# Designing a minibinder for D-erythro-7,8-dihydroneopterin triphosphate epimerase

The target is D-erythro-7,8-dihydroneopterin triphosphate epimerase from Marinilabiliaceae.

Target sequence: MGTLKIKNLLVRSNVGFEPHIRDYQQDLLVTISICYNSLLEEGSDDPKDAIDLNLMVKEIMGRAESGHFNLIEAFTRMILDTVLEEGRVDRAEVEVKKVKSIQFSGELSFSLSGTNG

Starting binder sequence: MTEEEDFEEFLGILREFLEEAKNGEYSAEDLRIQLDVYKRRVERYPGEAQKRAPEGLEELERLVAEN

Predicted starting complex, target first:
């Protein structure tokens, strides 16, 4: 089993239920870890056999930018479900961090994991 | 948040990403994916703001080309 990781992917979305926050999109940093059987890719060295990470990232960003999420948990679930739509993925973990505002130094993060099983 | 505050936050995120990338924290494939993400984000800002983004973006492009 191999692991692919995309660290701190910059994603923009509306996450929050307070009215003055919901009017603005915000930046989130998304880390995705994917566990999958990589034996074919290891042997063939053929890009056509690889998981299409570019397409996956494009789908994640599109759904995030067009969506509204009251809770970070729901936003993270949407990303995890999008990752798991790739049938080659055996297990995935998604971490979402809210980018701090100029006024605050703390970070809020939430992680979710799942399997295709 | 104002557009100016939003853009300054973006520049900060880009600078932090570049620093991590120079320290070898990202694979070549991850850098290529993320370069496309940052390029698309810059395109969304007004042309005046785009005058300030190229310095960091050009450095990221060089890092990707070197891997």
């Amino acid at each position: 089993m191999g692991t692919l990781k995309i660290k701190n992917l910059l994603v923009r979305s509306n996450v929050g239920f307070e009215p003055h926050i919901r009017d603005y999109q915000q930046d989130l940093l998304v880390t995705i870890s994917i566990c999958y059987n990589s034996l074919l890719e290891e042997g063939s060295d053929d890009p056509k056999d690889a998981i299409d990470l570019n397409l996956m990232v494009k789908e994640i960003m599109g759904r995030a930018e067009s969506g509204h999420f009251n809770l970070i948990e729901a936003f993270t679930r949407m990303i995890l479900d999008t990752v798991l739509e790739e049938g080659r993925v055996d297990r995935a973990e998604v971490e979402v961090k809210k980018v701090k505002s100029i006024q605050f130094s703390g970070e809020l993060s939430f992680s979710l994991s799942g399997t295709n099983g | 948040m104002t557009e100016e505050e939003d853009f300054e936050e973006f520049l900060g995120i880009l600078r932090e990403f570049l620093e991590e990338a120079k320290n070898g924290e990202y694979s070549a494939e991850d850098l290529r994916i993320q370069l496309d993400v940052y390029k698309r984000r810059v395109e969304r800002y007004p042309g005046e703001a785009q005058k300030r983004a190229p310095e960091g973006l050009e450095e990221l492009e060089r890092l990707v080309a070197e891997n």

All structures and binding effects described here are predicted by computation, not measured in a laboratory.

## Round 1: Glu25Gln

Is predicted binding gained or reduced with Glu25Gln in the binder?

Prediction: Neither; it's about the same.

In a binder loop, Glu25 forms a salt bridge with target Lys7. Glutamine gives up the charge but hydrogen-bonds to the same lysine, which may compensate. The starting design remains the parent, the best design so far, on which the next replacement is made.

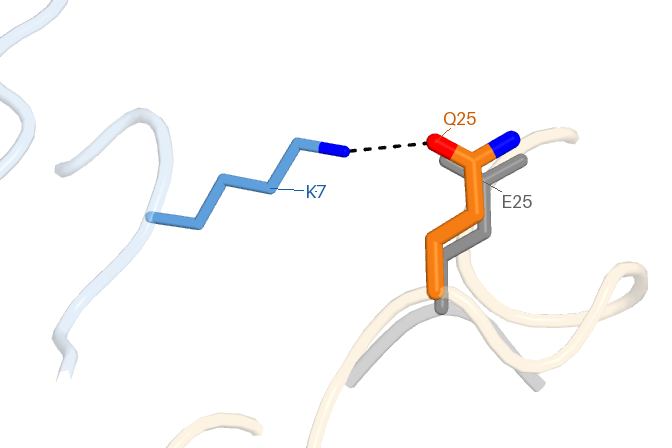
Glu25Gln beside target Lys7, with the old side chain in gray, the new one in orange and the target in blue. The close-ups each come from a single predicted structure, whose polar contacts are dashed; the text counts only contacts that most of the models share.

## Round 2: Glu20Ser and Arg44Asn

Does the variant with Glu20Ser and Arg44Asn lose or gain modelled affinity relative to the parent?

Prediction: Neither to speak of, so the parent stays.

Glu20, in the binder's first helix, only grazes target Asn8, while Arg44, in its second, forms a salt bridge with target Glu65. Neither new residue makes a lasting contact. The bridge seems dispensable, though new packing between binder Arg40 and target Met61 may offset its loss.

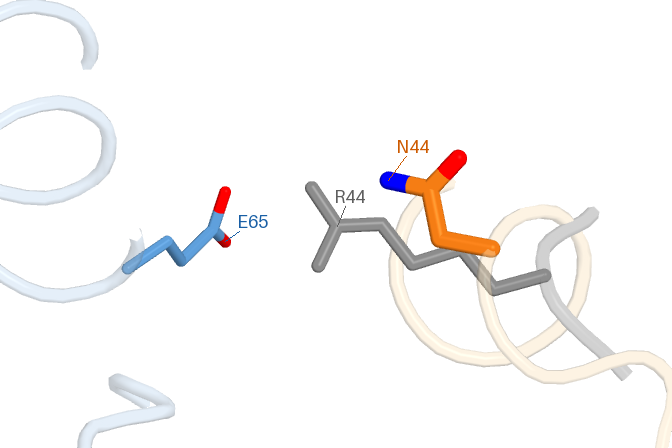
Arg44Asn with target Glu65.

## Round 3: Gln34Asn

Is Gln34Asn tolerated without loss of predicted affinity?

Prediction: Yes, with affinity essentially unchanged.

From the binder's second helix, Gln34 hydrogen-bonds to the backbone of target Lys7 and rests against target Leu9. The shorter asparagine only brushes this strand, and the contacts don't explain why that costs so little. The parent keeps glutamine.

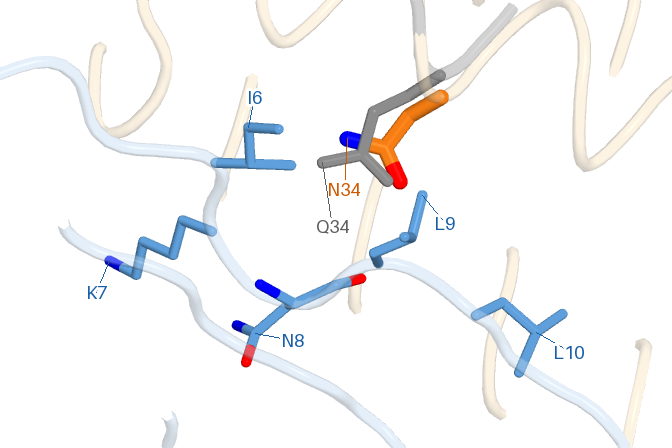
Gln34Asn alongside target residues Ile6 through Leu10.

## Round 4: Glu20Leu and Gln34Tyr

Is computed binding gained or reduced with Glu20Leu and Gln34Tyr?

Prediction: Greatly reduced, and both are dropped.

The variant cannot be placed reliably on the target, so its contacts are unknown. Tyrosine may be too bulky for the spot where glutamine meets target Lys7 and Leu9, but the hydrophobic leucine replacing a glutamate near target Asn8 could also contribute.

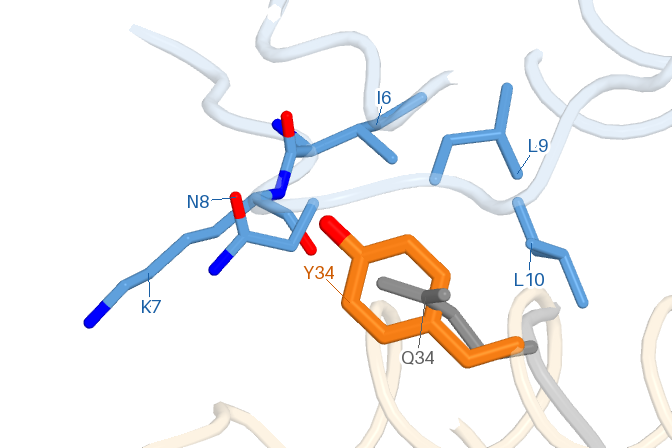
Gln34Tyr, overlaid on the parent's pose, with target residues Ile6 through Leu10.

## Round 5: Met1Phe and Arg41Tyr

Compared with the parent, is the Met1Phe and Arg41Tyr variant expected to lose or gain affinity?

Prediction: It loses affinity, and the parent stands.

Binder Arg41, in the second helix, lies against target Leu10 and Arg12 and pairs with target Asp27. Tyrosine keeps the packing, reaches target Met61 and hydrogen-bonds to the backbone of Arg12, but forfeits the salt bridge. That bridge may outweigh the repulsion between the two arginines. However, Met1Phe also removes a faint contact between the binder's tip and target Tyr24, so the blame is uncertain.

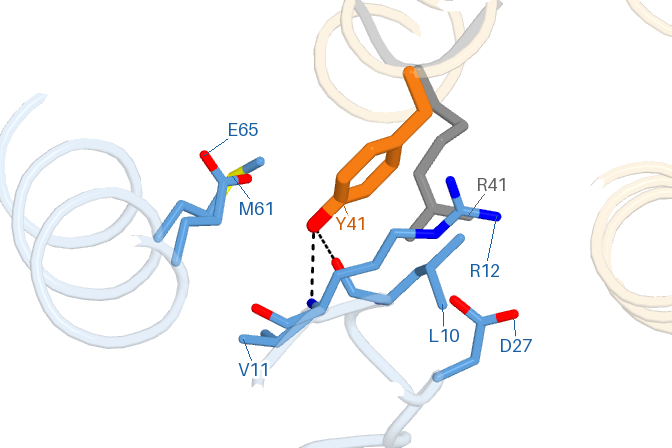
Arg41Tyr among target residues including Leu10, Arg12, Asp27 and Met61.

## Round 6: Glu29Met and Ala49Tyr

Are Glu29Met and Ala49Tyr tolerated without loss of modelled affinity?

Prediction: Yes, and affinity even improves.

Glu29, in the binder's second helix, holds a charge against hydrophobic target Leu53. Methionine is a more natural partner for that leucine and also reaches target Leu4. Position 49, in the binder's third helix, has no stable target contact before or after. Methionine is thus the likelier cause, though it is not tested alone. Both replacements enter the new parent.

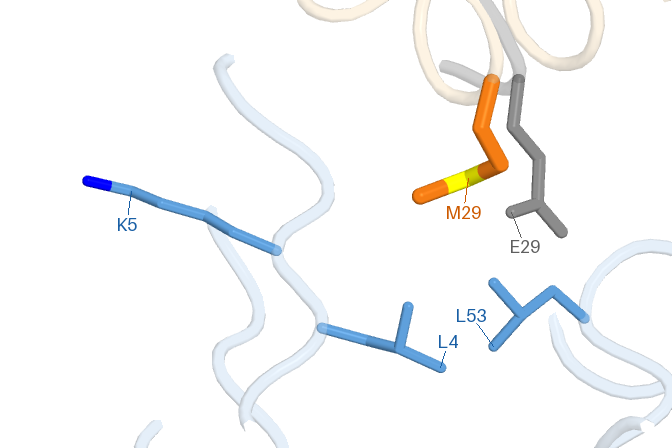
Glu29Met with target Leu4, Lys5 and Leu53.

## Round 7: Asp30Glu

Is predicted binding gained or reduced with Asp30Glu?

Prediction: Gained, and this variant becomes the parent.

Asp30, in the binder's second helix, touches target Ile6 and hydrogen-bonds to the backbone of target Lys7. Glutamate keeps both contacts and adds a salt bridge to Lys7, probably thanks to its extra carbon of reach. Nearby, binder Glu25 trades its own bridge with that lysine for a backbone hydrogen bond, and binder Gln34 gains a bond to the backbone of target Asn8.

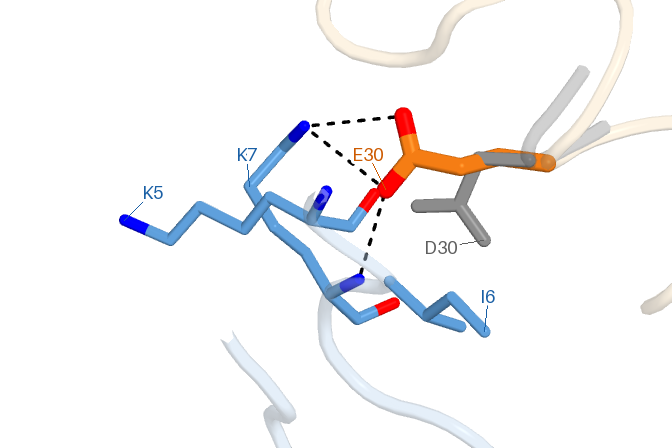
Asp30Glu with target Lys5, Ile6 and Lys7.

## Round 8: Phe10Glu and Tyr26Thr

Does the variant carrying Phe10Glu and Tyr26Thr lose or gain computed affinity?

Prediction: It loses a great deal and is set aside.

In the parent, first-helix Phe10 covers target Leu10, while loop residue Tyr26 leans on target Lys7 and hydrogen-bonds to target Asn8. No trustworthy bound arrangement emerges for the variant. Putting a charge beside leucine and shrinking the loop's aromatic residue are both plausible causes.

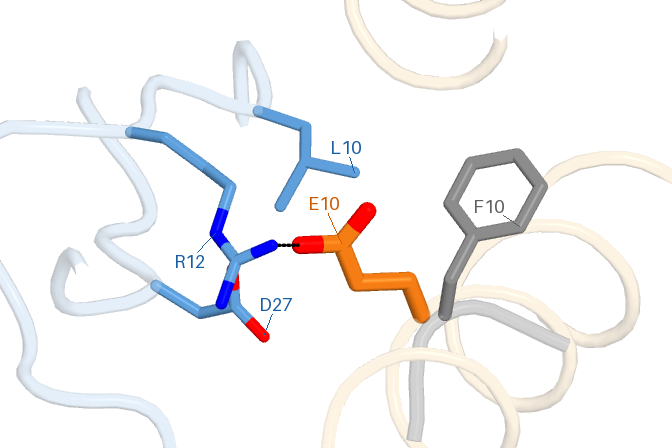
Phe10Glu with target Leu10, Arg12 and Asp27.

## Round 9: Tyr38Trp

Can the binder take Tyr38Trp without losing predicted affinity?

Prediction: No, affinity falls sharply.

Both rings sit against target Leu10 from the binder's second helix, and binder Arg41 even regains a contact with that leucine. The contacts don't account for the loss; perhaps the larger ring fits poorly. Tyrosine stays.

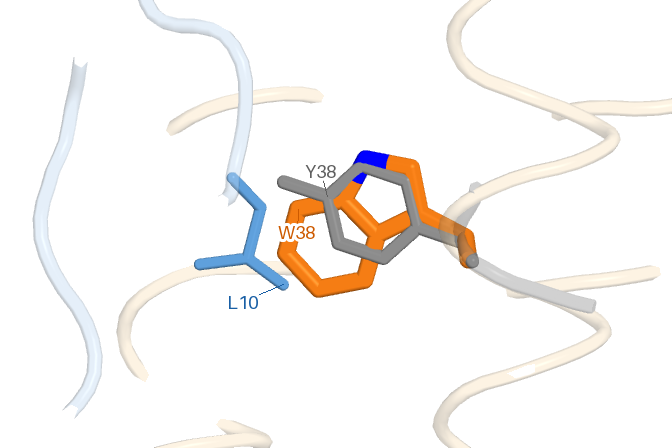
Tyr38Trp next to target Leu10.

## Round 10: Glu9Gln and Pro54Ala

Is modelled binding gained or reduced with Glu9Gln and Pro54Ala?

Prediction: Gained, and both carry forward.

In the binder's first helix, Gln9 keeps glutamate's packing against target Val99 and adds a hydrogen bond to the backbone of target Lys100. An amide can donate such a bond, whereas a carboxylate cannot. Binder position 54 stays off the interface, but removing its proline may steady the third helix, so either replacement could be responsible.

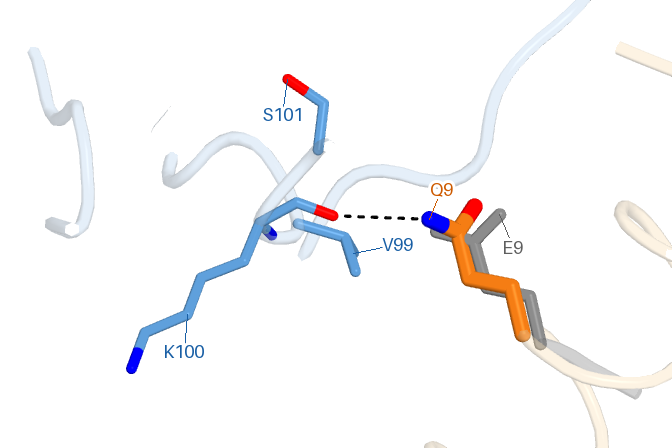
Glu9Gln with target Val99, Lys100 and Ser101.

## Round 11: Asp6Leu and Ile33Phe

Relative to the parent, do Asp6Leu and Ile33Phe lower or raise expected affinity?

Prediction: They lower it substantially, and neither is kept.

In the binder's first helix, Leu6 touches target Tyr24 but gives up aspartate's salt bridge to target Arg12. In the second, Phe33 keeps isoleucine's contact with target Val57 and spreads to target Leu9 and Asn54. Meanwhile, binder Met29 and Glu30 lose their packing against target Leu53 and Ile6, respectively. The ring may displace its neighbors, the missing bridge may matter, or both.

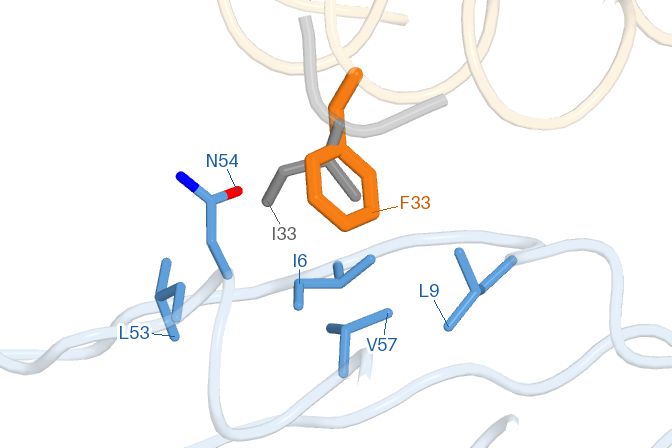
Ile33Phe amid target Ile6, Leu9, Leu53, Asn54 and Val57.

## Round 12: Glu58Ala

Is Glu58Ala tolerated without loss of computed affinity?

Prediction: Yes, affinity stays about level.

Neither side chain engages the target from this spot in the binder's third helix. Binder Gln34 loses a hydrogen bond to the backbone of target Leu10, at no evident cost. The parent is unchanged.

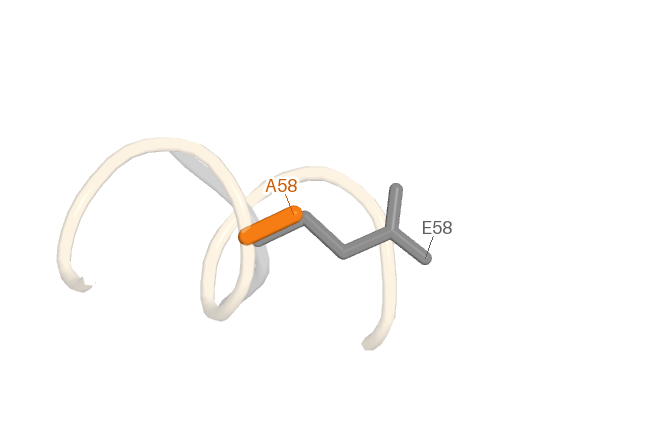
Glu58Ala, with no target residue near enough to draw.

## Round 13: Arg15Glu

Does Arg15Glu strengthen or weaken predicted binding?

Prediction: Neither; it's much the same.

This replacement reverses a charge in the binder's first helix. Neither residue holds a contact with the target, which probably explains the indifference. The parent retains arginine.

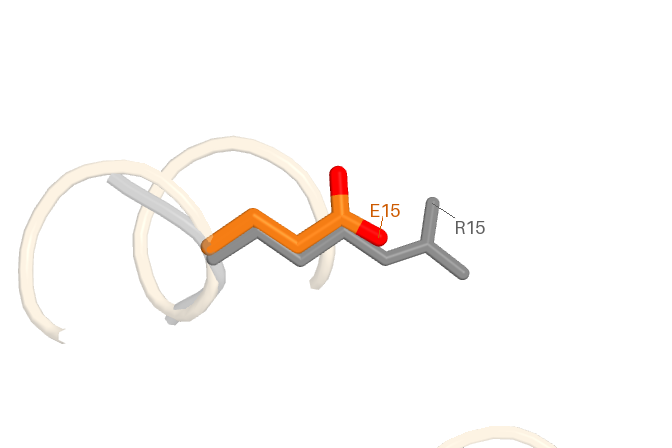
Arg15Glu, with no target residue within drawing distance.

## Round 14: Glu30Trp

Does the Glu30Trp variant lose or gain modelled affinity against the parent?

Prediction: It loses heavily, so glutamate stays.

Tryptophan keeps the contact with target Ile6 and extends to target Leu9 and Val57, but abandons the salt bridge and hydrogen bond to target Lys7. The binder's loop suffers too: Glu25 and Tyr26 lose contacts with that lysine, and Tyr26 its bond to target Asn8. Extra hydrophobic packing apparently cannot replace this polar network.

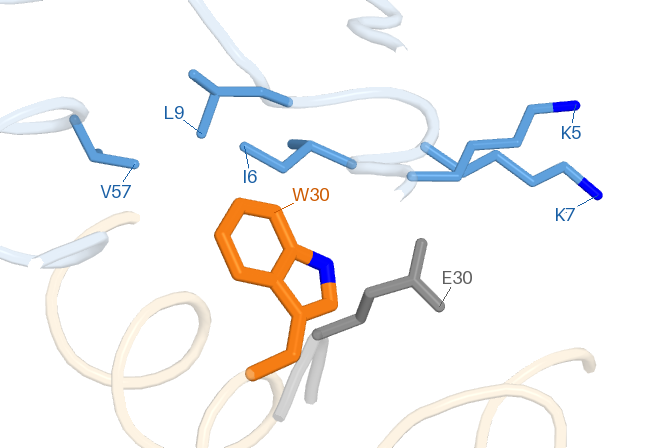
Glu30Trp with target Lys5, Ile6, Lys7, Leu9 and Val57.

## Round 15: Gln34His

Is Gln34His accepted without a drop in predicted affinity?

Prediction: Yes, with no real change.

The parent's Gln34 lies against target Leu9 and hydrogen-bonds to the target backbone at Asn8 and Leu10. Histidine bonds to the backbone of target Lys7 instead, seemingly an adequate substitute. With nothing gained, glutamine remains.

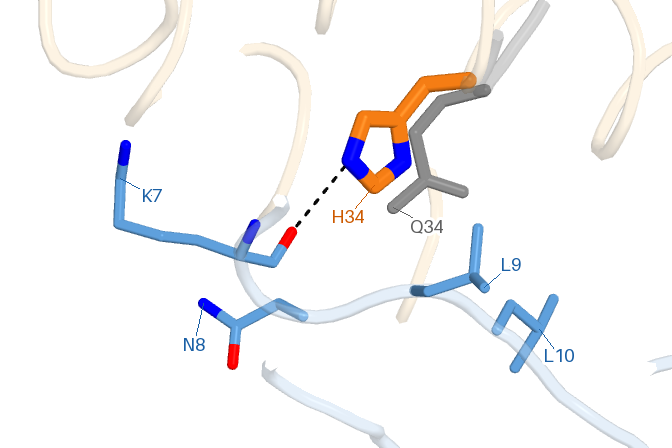
Gln34His beside target residues Lys7 through Leu10.

## Round 16: Ile13Tyr and Glu30Ser

Is computed binding gained or reduced with Ile13Tyr and Glu30Ser?

Prediction: Reduced by a wide margin, and the parent holds.

In the binder's first helix, Tyr13 keeps isoleucine's contacts with target Leu10, Asp27 and Val99 and adds target Leu29, though binder Gln9 slips off Val99. The short binder Ser30 hardly reaches target Ile6 and Lys7. Losing glutamate's grip would echo round 14, but tyrosine's bulk may share the blame.

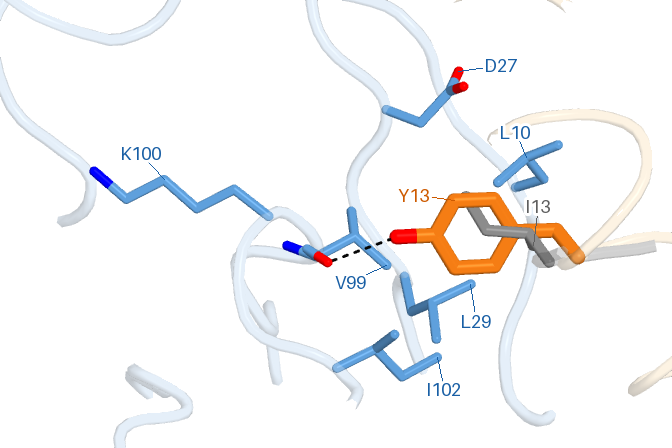
Ile13Tyr among target residues including Leu10, Asp27, Leu29 and Val99.

## The resulting design

The best design is the parent from round 10, carrying Glu9Gln, Glu29Met, Asp30Glu, Ala49Tyr and Pro54Ala. It is predicted to bind far better than the starting design, with a confidently modelled interface.

Final sequence: MTEEEDFEQFLGILREFLEEAKNGEYSAMELRIQLDVYKRRVERYPGEYQKRAAEGLEELERLVAEN

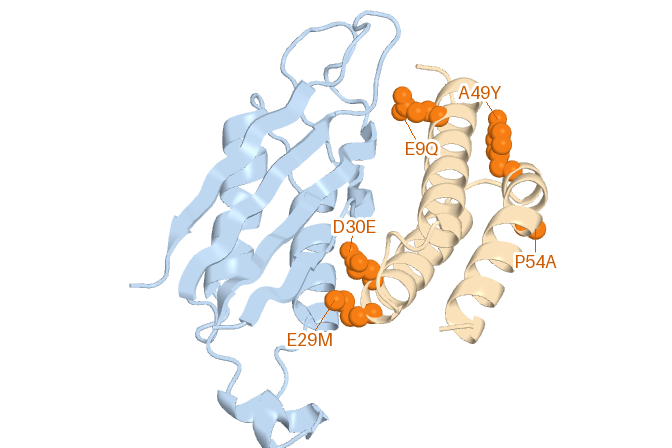
The whole final complex, with the target in pale blue, the binder in pale orange and side chains that differ from the start as orange spheres.

## What this target wants from a binder

The predictions favor polar contacts around target Lys7 and Asn8. The clearest case is binder position 30, where glutamate reaches both the lysine's charge and its backbone, outperforming aspartate and, by far, tryptophan. Binder Tyr26 supports this patch, position 25 accepts glutamate or glutamine, and position 34 accepts modest polar residues: glutamine, asparagine or histidine.

They also favor hydrophobic side chains of fitting size. Binder Phe10, Ile13, Val37 and Tyr38 surround target Leu10, while binder Met29 and Ile33 meet target Leu53 and Val57. Binder Gln9 offers an amide to the backbone of target Lys100, although it and Met29 are each tested only in a pair.

Among the other salt bridges, binder Asp6 to target Arg12 and binder Arg41 to target Asp27 look worth keeping, again on paired evidence, while binder Arg44 to target Glu65 appears optional.

The main thing to avoid is added bulk at the interface. Every variant with a new or larger tyrosine, phenylalanine or tryptophan at binder position 13, 30, 33, 34, 38 or 41 loses predicted affinity, though only those at 30 and 38 isolate the effect. Stripping binder Phe10 and Tyr26 of their rings together also fares badly, whereas charge changes at binder positions 15 and 58, away from the target, make little difference.